Researcher: The target is a PTS EIIB type-2 domain-containing protein from Enterococcus, possibly just one domain of it.

Target sequence: MIMEKKNILVVCGNGAATSTMVLQTLKEMFDEKGVRVELAQKKVQEVNELIKDDYYDMVVSTSGTDFVNPHSIPVFSGVPLLTGLGKEQMLDDVLAALK

Starting nanobody: QVQLQESGGGLVQAGGSLRLSCAASGTISYIDAMGWYRQAPGKEREFVATIQLSNLAFYADSVKGRFTISRDNAKNTVYLQMNSLKPEDTAVYYCAVTKYRRRSARYWGQGTQVTVSS

This is the structural model for those sequences.
Amino acid sequence: MIMEKKNILVVCGNGAATSTMVLQTLKEMFDEKGVRVELAQKKVQEVNELIKDDYYDMVVSTSGTDFVNPHSIPVFSGVPLLTGLGKEQMLDDVLAALK
Amino acid sequence: QVQLQESGGGLVQAGGSLRLSCAASGTISYIDAMGWYRQAPGKEREFVATIQLSNLAFYADSVKGRFTISRDNAKNTVYLQMNSLKPEDTAVYYCAVTKYRRRSARYWGQGTQVTVSS
Repeated sequence: MIMEKKNILVVCGNGAATSTMVLQTLKEMFDEKGVRVELAQKKVQEVNELIKDDYYDMVVSTSGTDFVNPHSIPVFSGVPLLTGLGKEQMLDDVLAALK
Repeated sequence: QVQLQESGGGLVQAGGSLRLSCAASGTISYIDAMGWYRQAPGKEREFVATIQLSNLAFYADSVKGRFTISRDNAKNTVYLQMNSLKPEDTAVYYCAVTKYRRRSARYWGQGTQVTVSS
């Protein structure tokens, strides 16, 4: 049985270690919950162009959220994944937004 | 199944202000995003602003710094405060809401006319 894959735009600006931690945490959570995802990491400067189209199912950003969002794509701060504060609630909210 | 009623439109001189309101009724469980779009004669509908249940707001570049979106979740109502209005802002303004964070489950209001005279 093939479930539809979700395309998630991940925006990090603080170097490779930060982006690796965010991507790994999201990947592990989605694997645990059986959600098929593709995580695309991009720089904050690319986001407005990338979300002009209704391709991505979600944006997770540690680099702010001041985007032009014409398709009302769900946007989450990734900061809880870096600090650990509110991480579980943030991940629960991310899962709910993909259903 | 969701009904949206816009209000607050009208005629205003350039530089003036208007505040739009949109109340949602009917089957309003699980409303997530609420927003405003506009359509001028002969043009396609364009994005103005949207606000998520979390109060995270997004704006078109053409309205940033001039328009402010807000919501009252107890009343299921979204507002658009429009300041420093320009003739280019003239359009029918449509309220939209999304349920279940699914963009395909979007509902639209009937529209309210905003006319900005030079």

Modeller: Every outcome here is a prediction drawn from computed structures of the complex, not a measurement.

Researcher: Numbering sequentially along each chain, where do the CDR2 replacements Phe58 to Arg and Tyr59 to Asp land relative to the starting nanobody?

Modeller: Below it in predicted binding. Phe58 packs against the target's Phe67, Asn69 and Val75, while Tyr59 only grazes Phe67 and Val68. Charge may suit this largely nonpolar patch poorly, but the variant has no reliable pose.

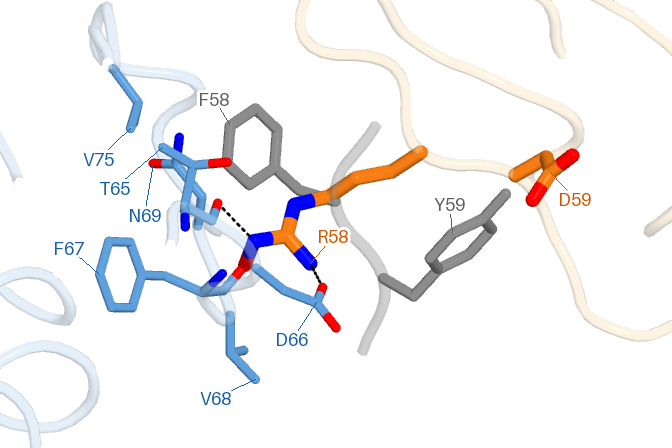
Phe58 to Arg and Tyr59 to Asp near target Phe67, Asn69 and Val75, with old side chains gray, new ones orange and target residues blue. Throughout, dashed lines are the polar contacts of just the one model drawn; the description keeps to bonds found in a majority of the models.

Researcher: Would Thr50 to Val in CDR2, with Arg101 to Lys in CDR3, change binding?

Modeller: Yes, it is predicted to be weaker, with an uncertain pose. Valine lacks the hydroxyl that bonds Thr50 to target Ser72, and lysine may not match Arg101's packing on target Pro74. Either could matter.

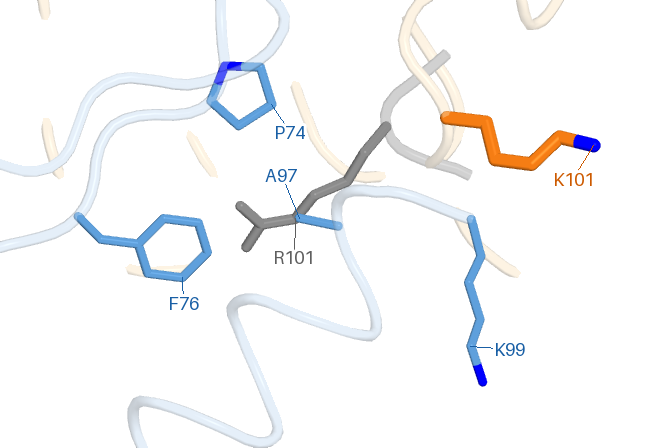
Arg101 to Lys, overlaid on the earlier pose, near target Pro74.

Researcher: How would Tyr59 to Ser with Arg103 to Met affect engagement?

Modeller: They weaken modelled engagement and leave no dependable pose. In CDR3, Arg103 makes a salt bridge with target Asp54 and a hydrogen bond to the backbone of target Tyr56. Methionine can replace neither, though serine may contribute too.

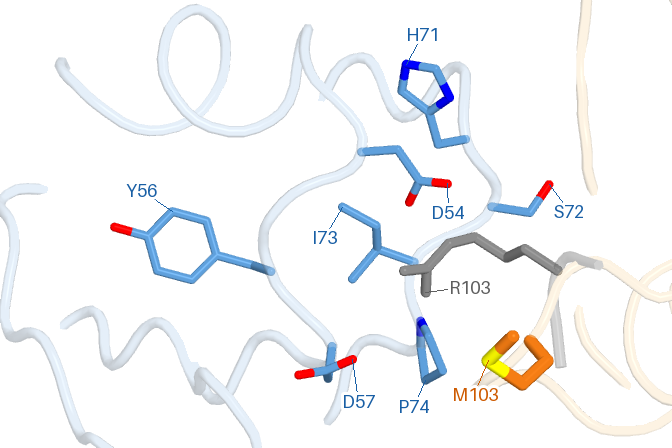
Arg103 to Met, overlaid on the earlier pose, near target Asp54 and Tyr56.

Researcher: Where does Ala33 to Ser in CDR1, with Tyr59 to Asp, land?

Modeller: Below the start in predicted binding, without a settled pose. Ala33 just brushes target Ser72, and Tyr59 also makes little contact, so the contacts don't explain this.

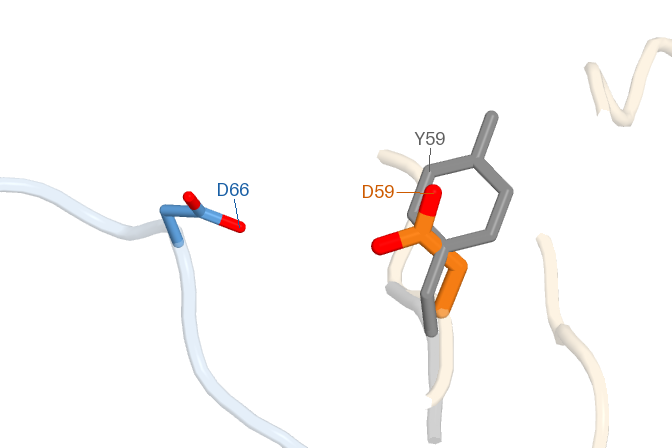
Tyr59 to Asp near target Asp66.

Researcher: Would Phe58 to His with Tyr59 to Ser bind differently?

Modeller: Yes, more weakly in the prediction, and its placement is unclear. Histidine keeps a ring but is more polar, perhaps a poorer partner for target Phe67 and Val75. Its effect cannot be separated from serine's.

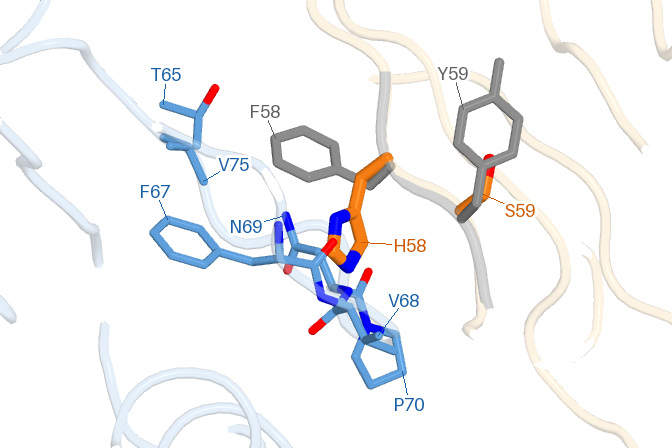
Phe58 to His and Tyr59 to Ser, overlaid on the earlier pose, near target Phe67 and Val75.

Researcher: What do Tyr59 to Asp and Arg103 to Asn do to engagement?

Modeller: They are expected to weaken it, with no trustworthy pose. Short, neutral asparagine cannot keep the salt bridge to target Asp54. However, every variant lacking Tyr59 has fallen behind, so that residue might support the nanobody's own structure.

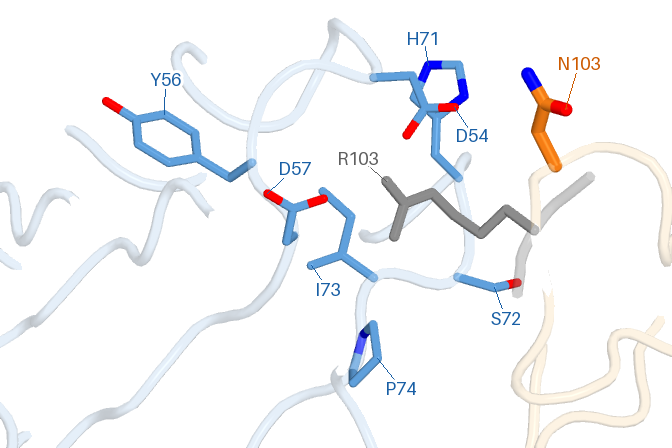
Arg103 to Asn, overlaid on the earlier pose, near target Asp54 and Tyr56.

Researcher: Where does Ile31 to Leu in CDR1, with Lys99 to Pro in CDR3, land?

Modeller: Far above the start in predicted binding, making it the current lead. Neither original residue holds a steady contact. Leu31 now packs on Ala96 in a target helix, while Pro99 stays out of contact and may stiffen CDR3. The binder's Tyr30 gains a hydrogen bond to target Asp93, Thr98 packs on target Ser72, and Arg103 takes over Arg106's bond to the target's His71 backbone. The credit belongs to the pair.

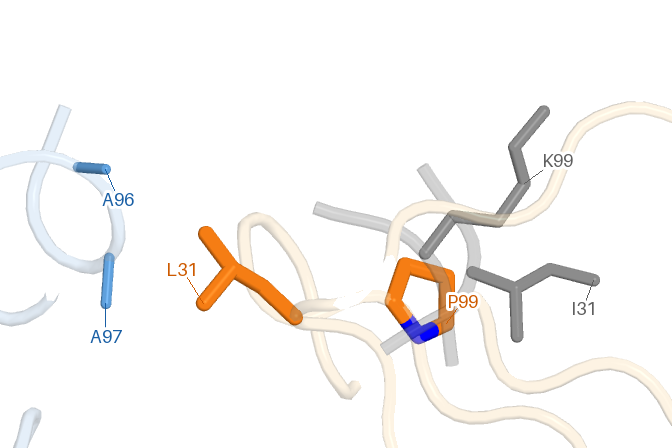
Ile31 to Leu and Lys99 to Pro near target Ala96 and Ala97, with the old binder overlaid on the new pose.

Researcher: Would Leu56 to Phe in CDR2, with Tyr100 to Ile in CDR3, bind differently from the current lead?

Modeller: Yes, predicted binding is weaker. Phe56 keeps leucine's contacts with target Thr65 and Val75 and adds Phe76 and Ser77. Ile100 keeps target Ala97 and adds Pro74. The wider contact doesn't account for the decline.

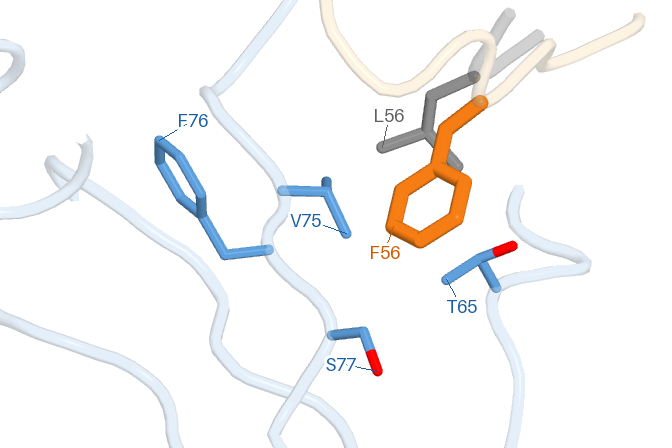
Leu56 to Phe near target Thr65, Val75, Phe76 and Ser77.

Researcher: How would Thr98 to Ser in CDR3 change engagement?

Modeller: It greatly weakens computed engagement. Serine loses the packing on target Ser72, and the binder's Tyr30 bond to Asp93 and Tyr100 contact with Ala97 also vanish. Threonine's methyl group probably helps seat the loop.

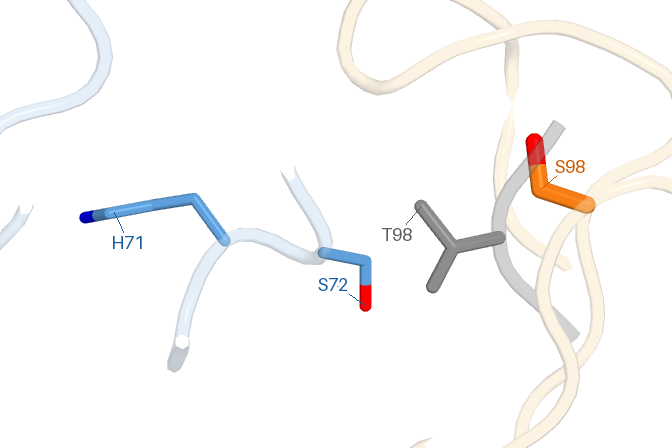
Thr98 to Ser near target His71 and Ser72.

Researcher: Where does Leu31 to Phe land?

Modeller: Far below the current lead in predicted binding, with no convincing pose. Leucine rests on target Ala96, where a rigid ring may fit badly. Since isoleucine makes no steady contact either, shape seems to matter beyond hydrophobicity.

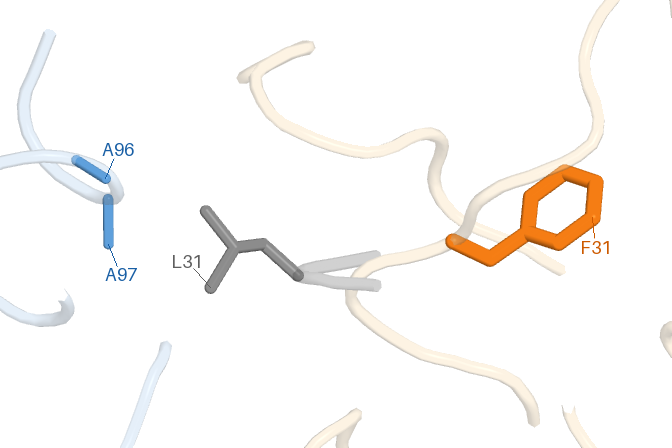
Leu31 to Phe, overlaid on the earlier pose, near target Ala96 and Ala97.

Researcher: Would Thr98 to Ile with Tyr100 to Pro alter binding?

Modeller: Yes, it is predicted to be stronger, and both are carried forward. Ile98 still packs on target Ser72, and Pro100 touches target Pro74 as well as Ala97. Isoleucine keeps threonine's branching and proline restricts the backbone, so together they may steady CDR3. The binder's Gln52 gains contact with target Val75, and Arg101 with target Lys99. Arg103 trades its Asp54 salt bridge for one with Glu4 and lets go of His71 and Ile73.

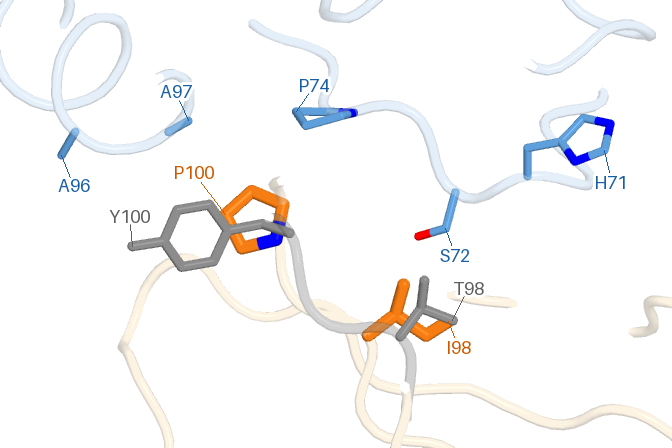
Thr98 to Ile and Tyr100 to Pro near target Ser72, Pro74 and Ala97.

Researcher: What does Tyr30 to Arg in CDR1 do to engagement?

Modeller: It strengthens predicted engagement, giving a new current lead. Tyrosine's hydrogen bond and packing with target Asp93 give way to a salt bridge. Pairing opposite charges probably outweighs the loss of the binder's Gln52 packing on target Val75.

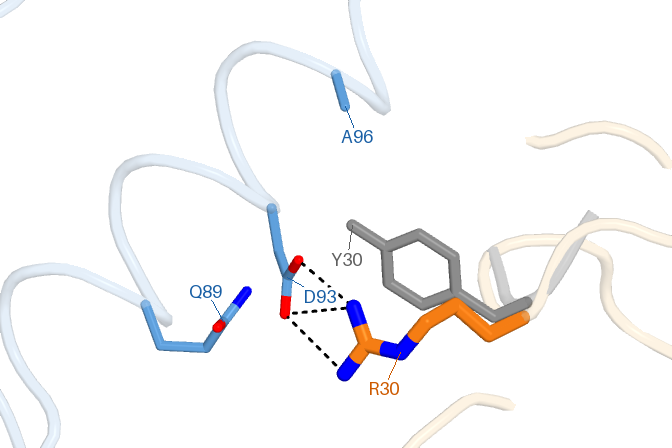
Tyr30 to Arg near target Gln89, Asp93 and Ala96.

Researcher: Where does Pro100 to Arg with Ala105 to Leu, both in CDR3, land?

Modeller: Far below the current lead in predicted binding. Arg100 bonds to the target's Ala96 backbone but abandons proline's packing on Pro74 and Ala97. Position 105 makes no steady contact either way. The binder's Gln52, Arg101 and Arg103 gain hydrogen bonds, yet these apparently cannot make up for the lost packing or rigidity.

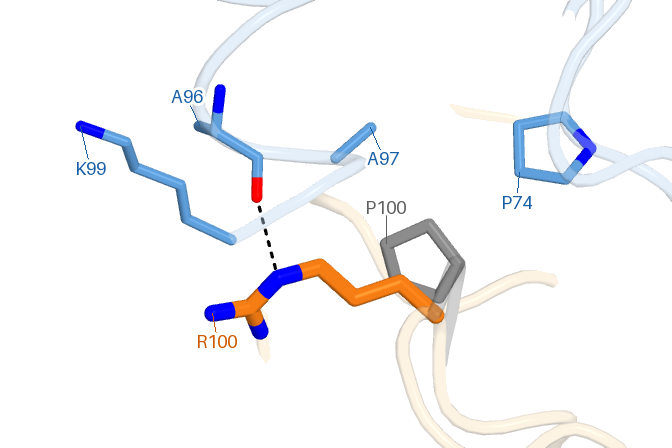
Pro100 to Arg near target Pro74, Ala96 and Ala97.

Researcher: Would Phe58 to Ala with Arg102 to Ile bind differently?

Modeller: Yes, far more weakly by prediction, with no reliable pose. In CDR3, Arg102 forms a salt bridge with target Asp57 and bonds to the backbones of Asp54 and Tyr55. Isoleucine's side chain can do none of that, and alanine removes the ring against target Phe67 and Val75. Either loss could be responsible.

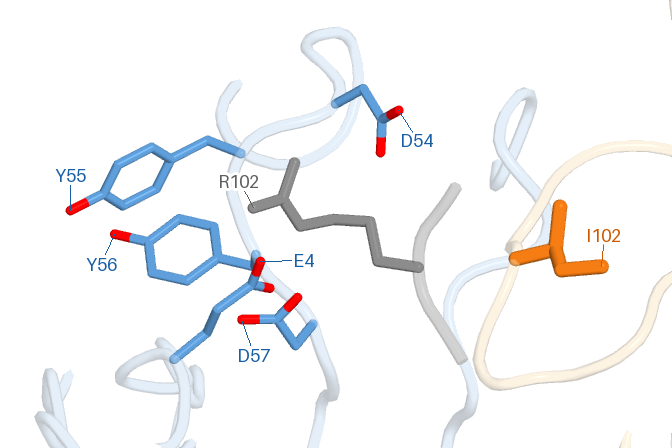
Arg102 to Ile near target Asp54, Tyr55 and Asp57.

Researcher: How would Thr50 to Tyr with Phe58 to Gln affect engagement?

Modeller: They sharply weaken modelled engagement and leave the pose unresolved. Thr50 now only skims target Asn69 and Ser72. Tyrosine might crowd that space, while glutamine gives up Phe58's aromatic packing.

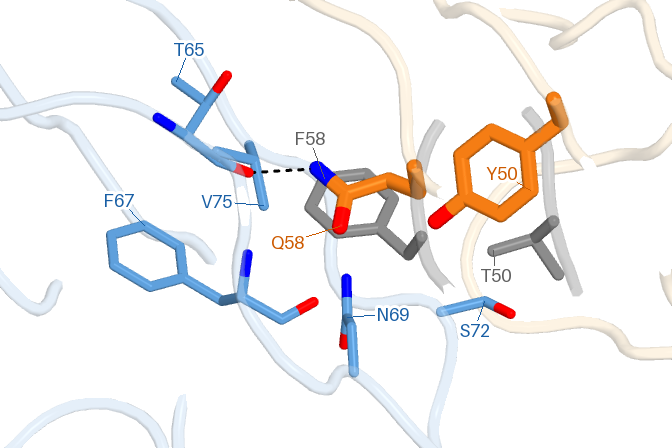
Thr50 to Tyr and Phe58 to Gln near target Phe67, Asn69, Ser72 and Val75.

Researcher: Where does Ser29 to Phe in CDR1 land?

Modeller: Far below the current lead in predicted binding. Neither residue steadily touches the target, so the effect is presumably indirect. Despite some new contacts elsewhere, the binder's Tyr37 and Arg106 lose their bonds to the target's Pro70 and His71 backbones, and Leu53 leaves target Asp93.

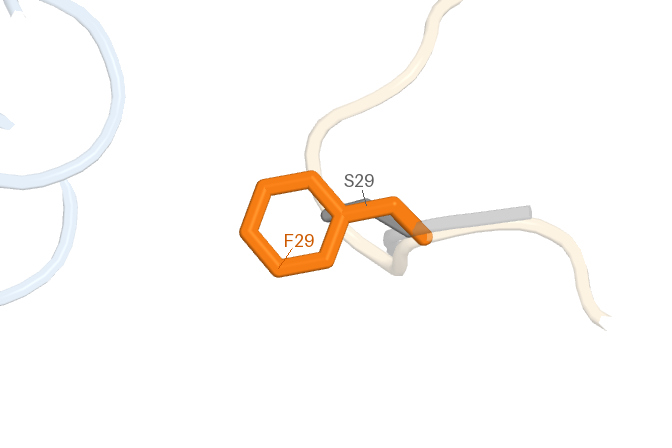
Ser29 to Phe, with no target residue close enough to draw.

Researcher: Would Ile98 to Tyr with Pro100 to Val change binding?

Modeller: Yes, it is expected to be much weaker. Tyr98 still packs on target Ser72, Val100 keeps Pro74 and Ala97, and the binder's Thr50 gains a bond to Ser72. The contacts don't explain the drop, though tyrosine's bulk or the loss of proline's rigidity might.

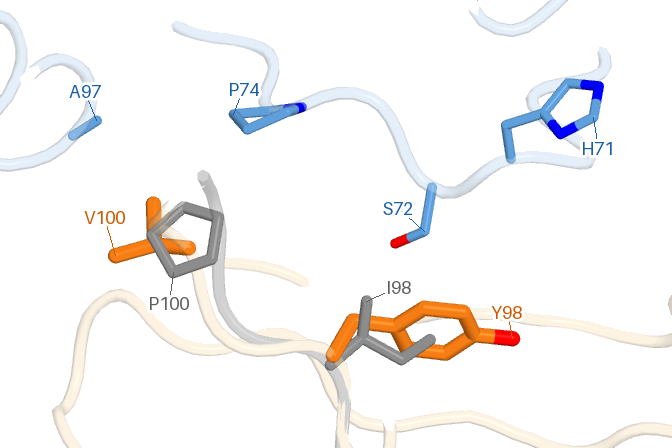
Ile98 to Tyr and Pro100 to Val near target Ser72, Pro74 and Ala97.

Researcher: Which design is best overall?

Modeller: The one combining Tyr30 to Arg, Ile31 to Leu, Thr98 to Ile, Lys99 to Pro and Tyr100 to Pro. Its predicted binding is far better than the start's, and its interface is confidently modelled.

Final nanobody: QVQLQESGGGLVQAGGSLRLSCAASGTISRLDAMGWYRQAPGKEREFVATIQLSNLAFYADSVKGRFTISRDNAKNTVYLQMNSLKPEDTAVYYCAVIPPRRRSARYWGQGTQVTVSS

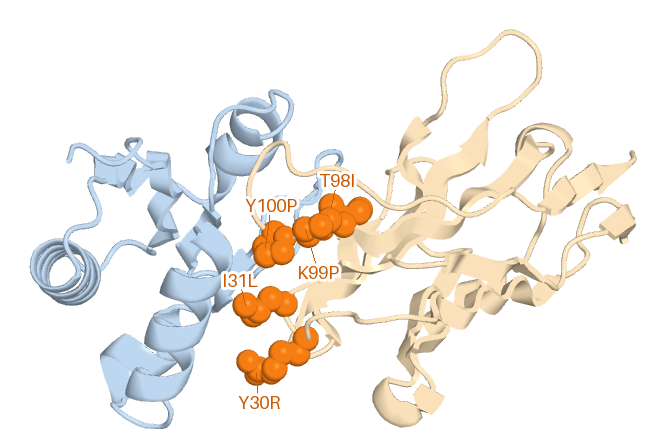
The final complex, with the target pale blue, the binder pale orange and side chains that differ from the start as orange spheres.

Researcher: What does this target want from a binder?

Modeller: The predictions favor positive charge opposite its aspartates: the binder's Arg30 at Asp93, Arg102 at Asp57 and framework Lys64 at Asp66. They favor compact nonpolar side chains nearby, with Leu31 on target Ala96, Ile98 on Ser72 and Pro100 on Pro74 and Ala97, alongside Pro99 within CDR3.

The binder's Phe47, Leu56 and Phe58 supply hydrophobic packing along the target's Thr65 to Val75 stretch, while Tyr37, Gln52 and Arg106 hydrogen bond to its backbone. Phe58 and Tyr59 look worth keeping, although neither is tested alone.

The clearest things to avoid in the binder are phenylalanine at 29 or 31 and shrinking 98 to serine. Throughout, the predictions favor fitting shape and paired charge over simply adding contacts.